The binder, a nanobody, covers a mostly helical surface of a PRD domain-containing protein from Bacillaceae, where methionines and other nonpolar side chains mingle with histidines and charged residues.

Target: MSSLKKRLEILYENKAITHLSKEICESAIDRFIKPDQEESYAMLVTHLAMAITRHERKEAMEGPPEEMMAEIRQSFHLSEAEEKVNWIEAKMPGFPEEEKQFLLMHFVSALNNEKREGLG

Starting binder: QVQLQESGGGLVQPGGSLRLSCSASGSRGFILGMGWYRQALGKQRELVANIDYGGFIIYIDSVKGRFTISRDNAKNMVYLQMNSLKPEDTAVYFCNAEFMFGLPHLYDADYWGQGTQVTVSS

The two are predicted to dock like this:
Amino acid sequence: MSSLKKRLEILYENKAITHLSKEICESAIDRFIKPDQEESYAMLVTHLAMAITRHERKEAMEGPPEEMMAEIRQSFHLSEAEEKVNWIEAKMPGFPEEEKQFLLMHFVSALNNEKREGLG
Amino acid sequence: QVQLQESGGGLVQPGGSLRLSCSASGSRGFILGMGWYRQALGKQRELVANIDYGGFIIYIDSVKGRFTISRDNAKNMVYLQMNSLKPEDTAVYFCNAEFMFGLPHLYDADYWGQGTQVTVSS
């Protein structure tokens, strides 16, 4: 079992996240994250699990600061990050815009890390 | 450089209370979240509680109803009020803070304090 999936299992067993959140996050891991990238995605996966659980509980959240949104809009990775966020949104229709903005931030960060790790 | 400083650990009898504090200093980054982990002797470090930028709170089941996490974003502080302490809560407690930085590109990093010992003696 991947280290990220073990983390999700612990969160679920401790009732910190829902079953649906765990399932969607496991699907995202399988689709987007290679085994040797799991550490780089640990923050993203945790925040995704929280965002889905927050949405299921109908809890509101403010989006990222405008300074961070400006960096996201300028990123070479924006289009690829948007594709990943759109895939997640398709599994959770009505996912809040503020949560999508945080996911974009996390995906851009993770994609920047892939380039820095020299994995191509 | 980011520095996390914990305080508030100590020795307490079962049923007692402690309040842990952690300050984050030395950074221009955006704090995504702050939280507490613990590590008992011979065990892996485990999450205790986390509070993110938007105020969403996670607790592990074993501390729900006994522990309360809170934060002061203006001061970059996080607190853990620990009530009804049990011997099983004995561990080193670590503060964690997750940052997003914008330079040279967006990237995240997490930081840890040195830890504070909590001992619940029977």

All structures and binding changes here come from computation, not experiment. Numbering is sequential along each chain, not by an antibody scheme. Each mutant is built on the incumbent, the best design so far, and compared with it.

Problem: What would you expect if Gly102Leu were applied to the binder?

Solution: Expect stronger binding. This CDR3 glycine only grazes the target's Met68 and Glu71, whereas leucine rests against both, probably covering nonpolar surface that glycine leaves open. The mutant becomes the incumbent.

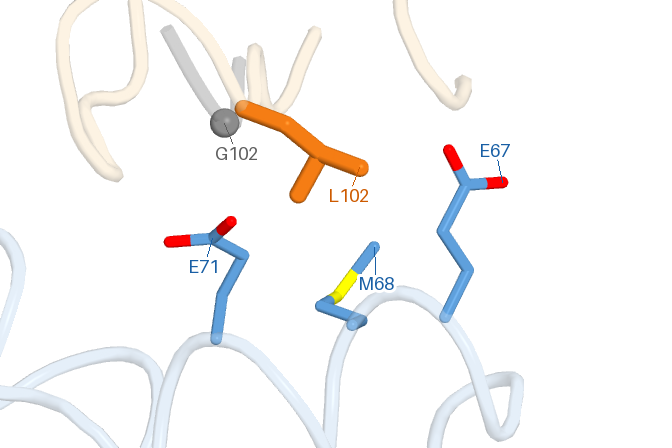
Gly102Leu beside the target's Glu67, Met68 and Glu71, with the old side chain gray, the new orange and target residues blue. Dashes in these pictures mark polar contacts in a single prediction; the discussion ignores those that don't recur across predictions.

Problem: What happens to binding when the binder carries Phe56Leu/Met100Ser/His105Gly/Ala109Glu?

Solution: Predicted binding deteriorates sharply, and no reliable complex emerges. In the incumbent, Phe56 lies against the target's Met50 and Arg54, Met100 against its Met68 and Met105, and His105 hydrogen-bonds to its Asn112. All three shrink, so blame cannot be assigned.

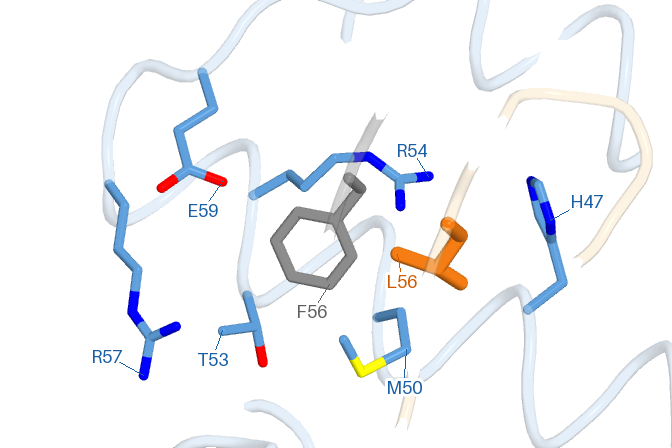
Phe56Leu near the target's Met50, Thr53 and Arg54.

Problem: Does Phe30Leu/Asp52Thr/Ile58Thr/Glu98Asp push the binder's affinity up or down?

Solution: Far down, by prediction, with no dependable placement. Threonine cannot reproduce Asp52's salt bridge to the target's Arg54, and aspartate may fall short of Glu98's hydrogen bond to the target's His47. Nonpolar bulk at binder positions 30 and 58 shrinks too.

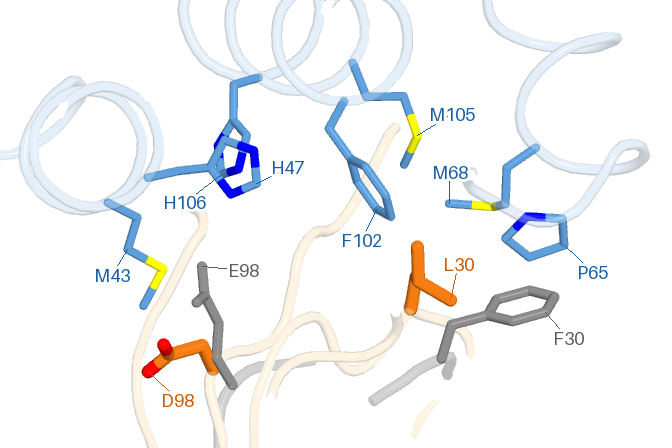
Phe30Leu and Glu98Asp with the target's Met43, His47, Pro65 and Met68.

Problem: Any binding penalty from Leu103Gly?

Solution: None; it's a predicted bonus. This CDR3 leucine has no lasting contact, and glycine just brushes the target's Glu71. Elsewhere, the binder's Phe30 reaches the target's Phe102, and framework Lys64 hydrogen-bonds to the target's Asn14 backbone. Glycine's flexibility may let the loop settle. The mutation is kept.

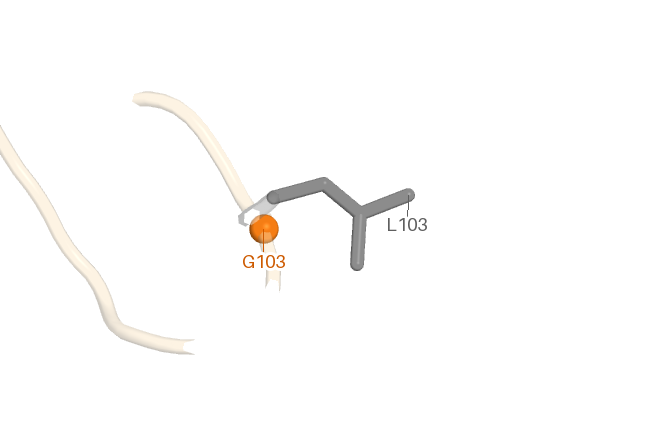
Leu103Gly, with no target residue close enough to draw.

Problem: What would you expect from Phe30Tyr/Gly55Asn/Pro104Asn/Tyr107Ile?

Solution: Expect tighter binding. In CDR1, Tyr30 retains phenylalanine's contacts with the target's Pro65, Met68 and Phe102. Asn104 adds a backbone hydrogen bond to the target's Glu71, while Asn55 and Ile107 touch little or nothing. The binder's Tyr53 also gains a hydrogen bond to the target's His106. Credit cannot be divided, and all four mutations carry forward.

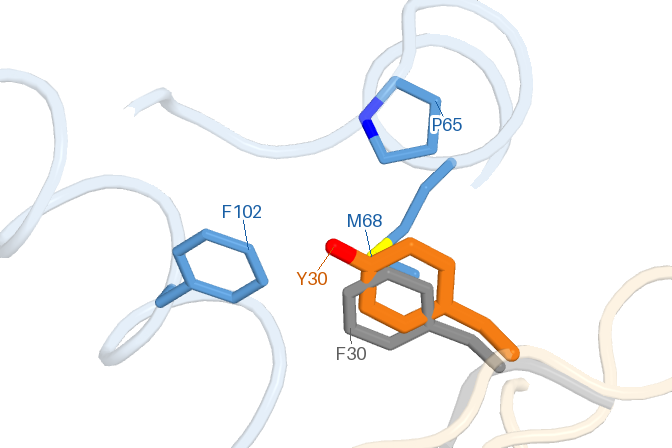
Phe30Tyr beside the target's Pro65, Met68 and Phe102.

Problem: How does binding respond to Phe56Val/Glu98Tyr/Leu102Phe/Gly103Arg?

Solution: It probably deteriorates badly; the model finds no convincing arrangement. Valine has far less surface than Phe56 to offer the target's Met50, tyrosine may disrupt Glu98's bond to the target's His47, and arginine could restrict the backbone where Gly103 now bonds to the target's Glu71.

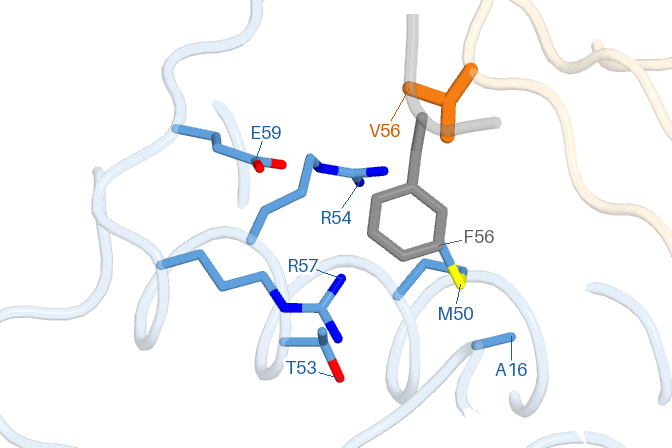
Phe56Val near the target's Met50, Thr53, Arg54 and Arg57.

Problem: In your opinion, does Asp110Leu move affinity up or down?

Solution: Up, the prediction says. This CDR3 aspartate has no stable partner, and leucine merely skims the target's Met43. So little contact hardly explains the gain, though shedding an unpaired charge may help. Leu110 joins the incumbent.

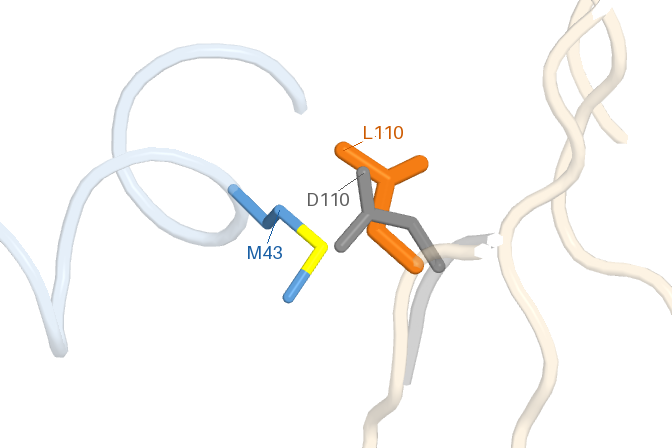
Asp110Leu near the target's Met43.

Problem: Is there a binding cost to Asp52Glu?

Solution: Yes, a heavy predicted one. The salt bridge from CDR2 to the target's Arg54 survives, but contact with its Met50 goes, and neighbouring binder residue Tyr53 loses the target's His47 and His106. The extra methylene seems to displace a closely fitted loop.

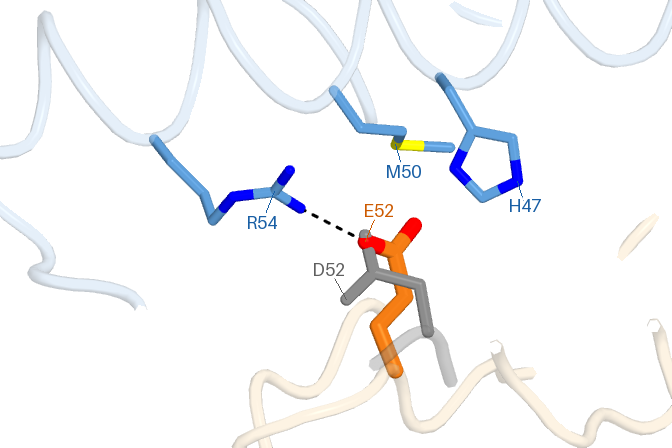
Asp52Glu with the target's His47, Met50 and Arg54.

Problem: What would you expect if the binder were given Asn104Asp?

Solution: Expect roughly unchanged binding. Asparagine now only brushes the target's Glu71, and aspartate does likewise while grazing its Arg116. The position looks too peripheral for charge to matter much. Asn104 stays.

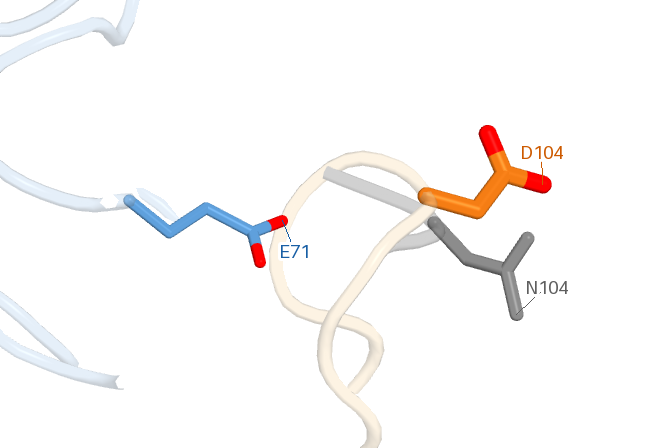
Asn104Asp near the target's Glu71.

Problem: What happens to binding with Leu106Ser?

Solution: Predicted binding falls steeply, leaving no trustworthy complex. This CDR3 leucine nestles among the target's Glu71, Ile72, Val108 and Ser109, and its backbone hydrogen-bonds to Glu71 and Ser109. Small, polar serine presumably cannot fill that site or hold the backbone in place.

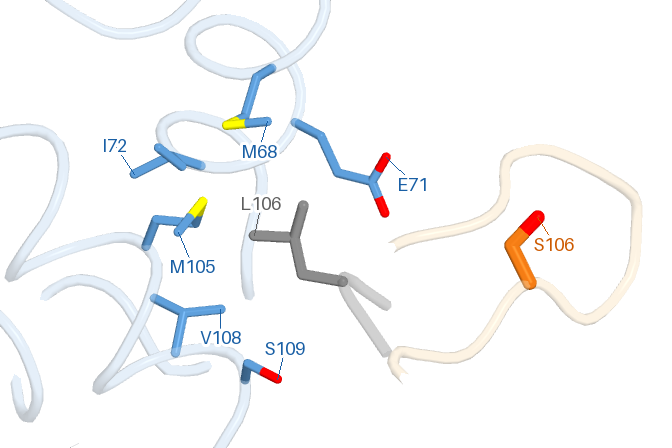
Leu106Ser overlaid on the incumbent's pose, among the target's Glu71, Ile72, Val108 and Ser109.

Problem: Which way does Asn50Met/Glu98Leu/Gly103His/Leu106Asn push affinity?

Solution: Far down, in the model, which cannot place the binder with certainty. The binder's Asn50 has no regular contact to lose. However, leucine cannot supply Glu98's hydrogen bond, Gly103's flexibility goes, and a polar group replaces Leu106 beside the target's Ile72 and Val108. Any of these might suffice.

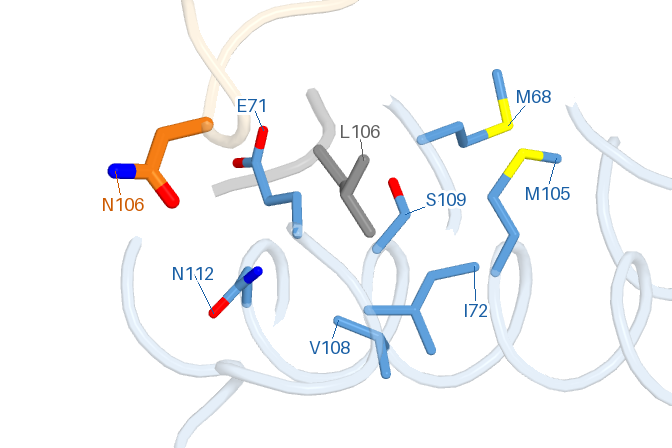
Leu106Asn overlaid on the incumbent's pose, near the target's Ile72, Val108 and Ser109.

Problem: Any binding penalty from Leu102Tyr?

Solution: None is predicted, and no bonus either. Like leucine, tyrosine leans on the target's Glu67 and Met68, while gains and losses elsewhere apparently cancel. The site seems to accept either bulky side chain. Leu102 remains.

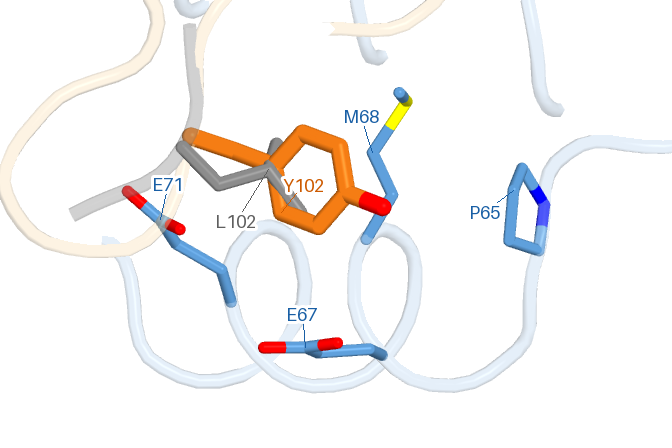
Leu102Tyr beside the target's Glu67 and Met68.

Problem: What would you expect from Leu110Asn?

Solution: Expect about the same binding. Both side chains just skim the target's Met43. Since polar asparagine does as well as leucine, the earlier gain here probably came from removing aspartate rather than adding hydrophobicity. The incumbent stands.

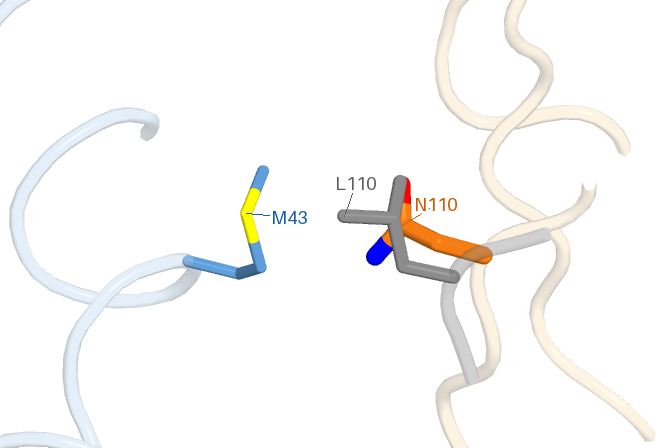
Leu110Asn near the target's Met43.

Problem: What happens to binding when the binder carries Tyr53Thr?

Solution: It probably deteriorates severely. The CDR2 tyrosine fits against the target's His47, Met61 and Phe102 and hydrogen-bonds to its His106. Threonine retains only a glancing touch on that phenylalanine; it has a hydroxyl but lacks the ring's reach and surface.

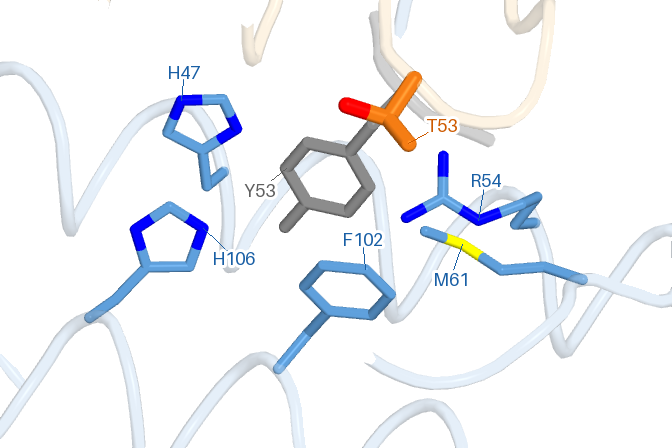
Tyr53Thr among the target's His47, Met61, Phe102 and His106.

Problem: Would you say Glu98Met sends affinity up or down?

Solution: Down, by a wide predicted margin. Methionine still meets the target's Met43 but loses its His47, hydrogen bond included. The binder's Tyr53 also loses its bond to the target's His106. Glutamate's carboxylate appears to organize a polar patch that similar size alone cannot maintain.

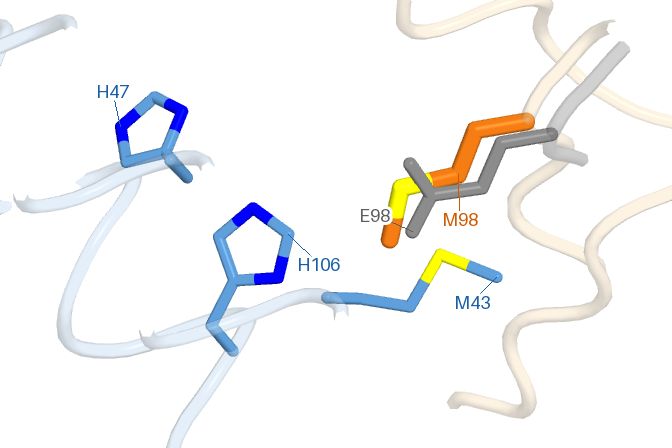
Glu98Met with the target's Met43, His47 and His106.

Problem: Does Leu102Trp/Asn104Ser/Leu106Ile/Ile107Lys carry a binding penalty?

Solution: Yes, a large one is predicted. Trp102 and Ile106 keep their predecessors' neighbours, and Ser104 and Lys107 remain marginal. Yet the backbone at binder position 106 swaps its bonds to the target's Glu71 and Ser109 for one to Asn112, which the binder's His105 backbone releases. CDR3 may have shifted, but no single mutation is isolated.

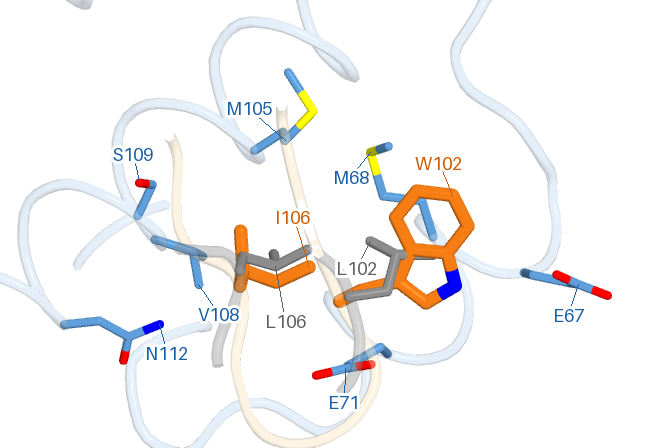
Leu106Ile and Leu102Trp with the target's Met68, Glu71, Val108, Ser109 and Asn112.

Problem: What would you expect if Tyr53Glu were applied?

Solution: Expect much weaker binding. Glutamate reaches the target's Phe102 but forfeits its His47, Met61 and His106. Together with the threonine result, this suggests that polarity cannot substitute for the ring.

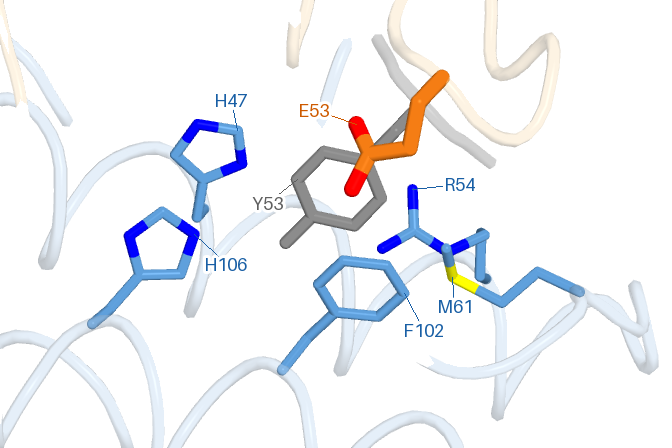
Tyr53Glu among the target's His47, Met61, Phe102 and His106.

Problem: How does binding fare with Phe56Leu/Ile58Leu/Ile107Met/Leu110Ile?

Solution: It probably deteriorates. In CDR2, Leu56 loses the target's Ala16 and Arg57, and Leu58 its Leu11. Met107 stays peripheral, while Ile110 sits more firmly against the target's Met43. Reduced CDR2 coverage is a plausible cause, though untested separately.

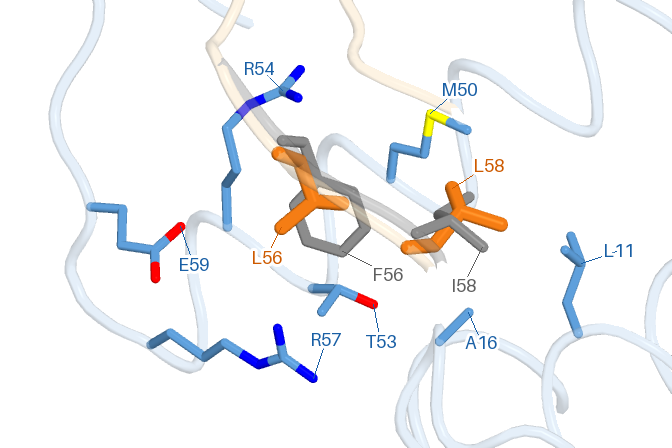
Phe56Leu and Ile58Leu with the target's Leu11, Ala16, Met50 and Arg57.

The best design overall carries Phe30Tyr/Gly55Asn/Gly102Leu/Leu103Gly/Pro104Asn/Tyr107Ile/Asp110Leu. It is predicted to bind far better than the starting nanobody, with a confidently modelled interface.

Final binder: QVQLQESGGGLVQPGGSLRLSCSASGSRGYILGMGWYRQALGKQRELVANIDYGNFIIYIDSVKGRFTISRDNAKNMVYLQMNSLKPEDTAVYFCNAEFMFLGNHLIDALYWGQGTQVTVSS

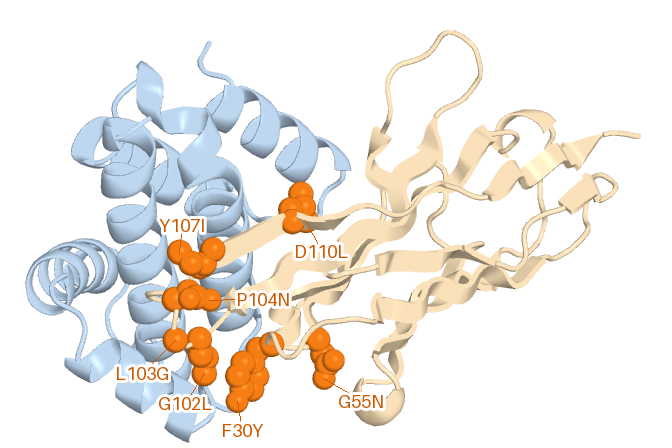
The final complex, target pale blue and binder pale orange, with side chains that differ from the start as orange spheres.

What does this target want? The predictions favor four binder residues in particular: a short acid, Asp52, for the target's Arg54; a hydroxyl-bearing ring, Tyr53, spanning its His47, Met61, Phe102 and His106; a longer acid, Glu98, for its His47; and nonpolar Leu106 against its Ile72 and Val108. They also favor leucine or tyrosine at binder position 102, over the target's Met68, followed by a flexible glycine at 103.

Phe56 and Ile58 around the target's Met50, and Tyr30 beside its Pro65, look worth keeping, although those positions change only in combinations. Binder position 104 accepts asparagine or aspartate, and 110 does better with neutral leucine or asparagine than with aspartate. By these predictions, avoid lengthening the binder's Asp52, removing Tyr53's ring or Glu98's carboxylate, and putting a small polar residue in place of Leu106.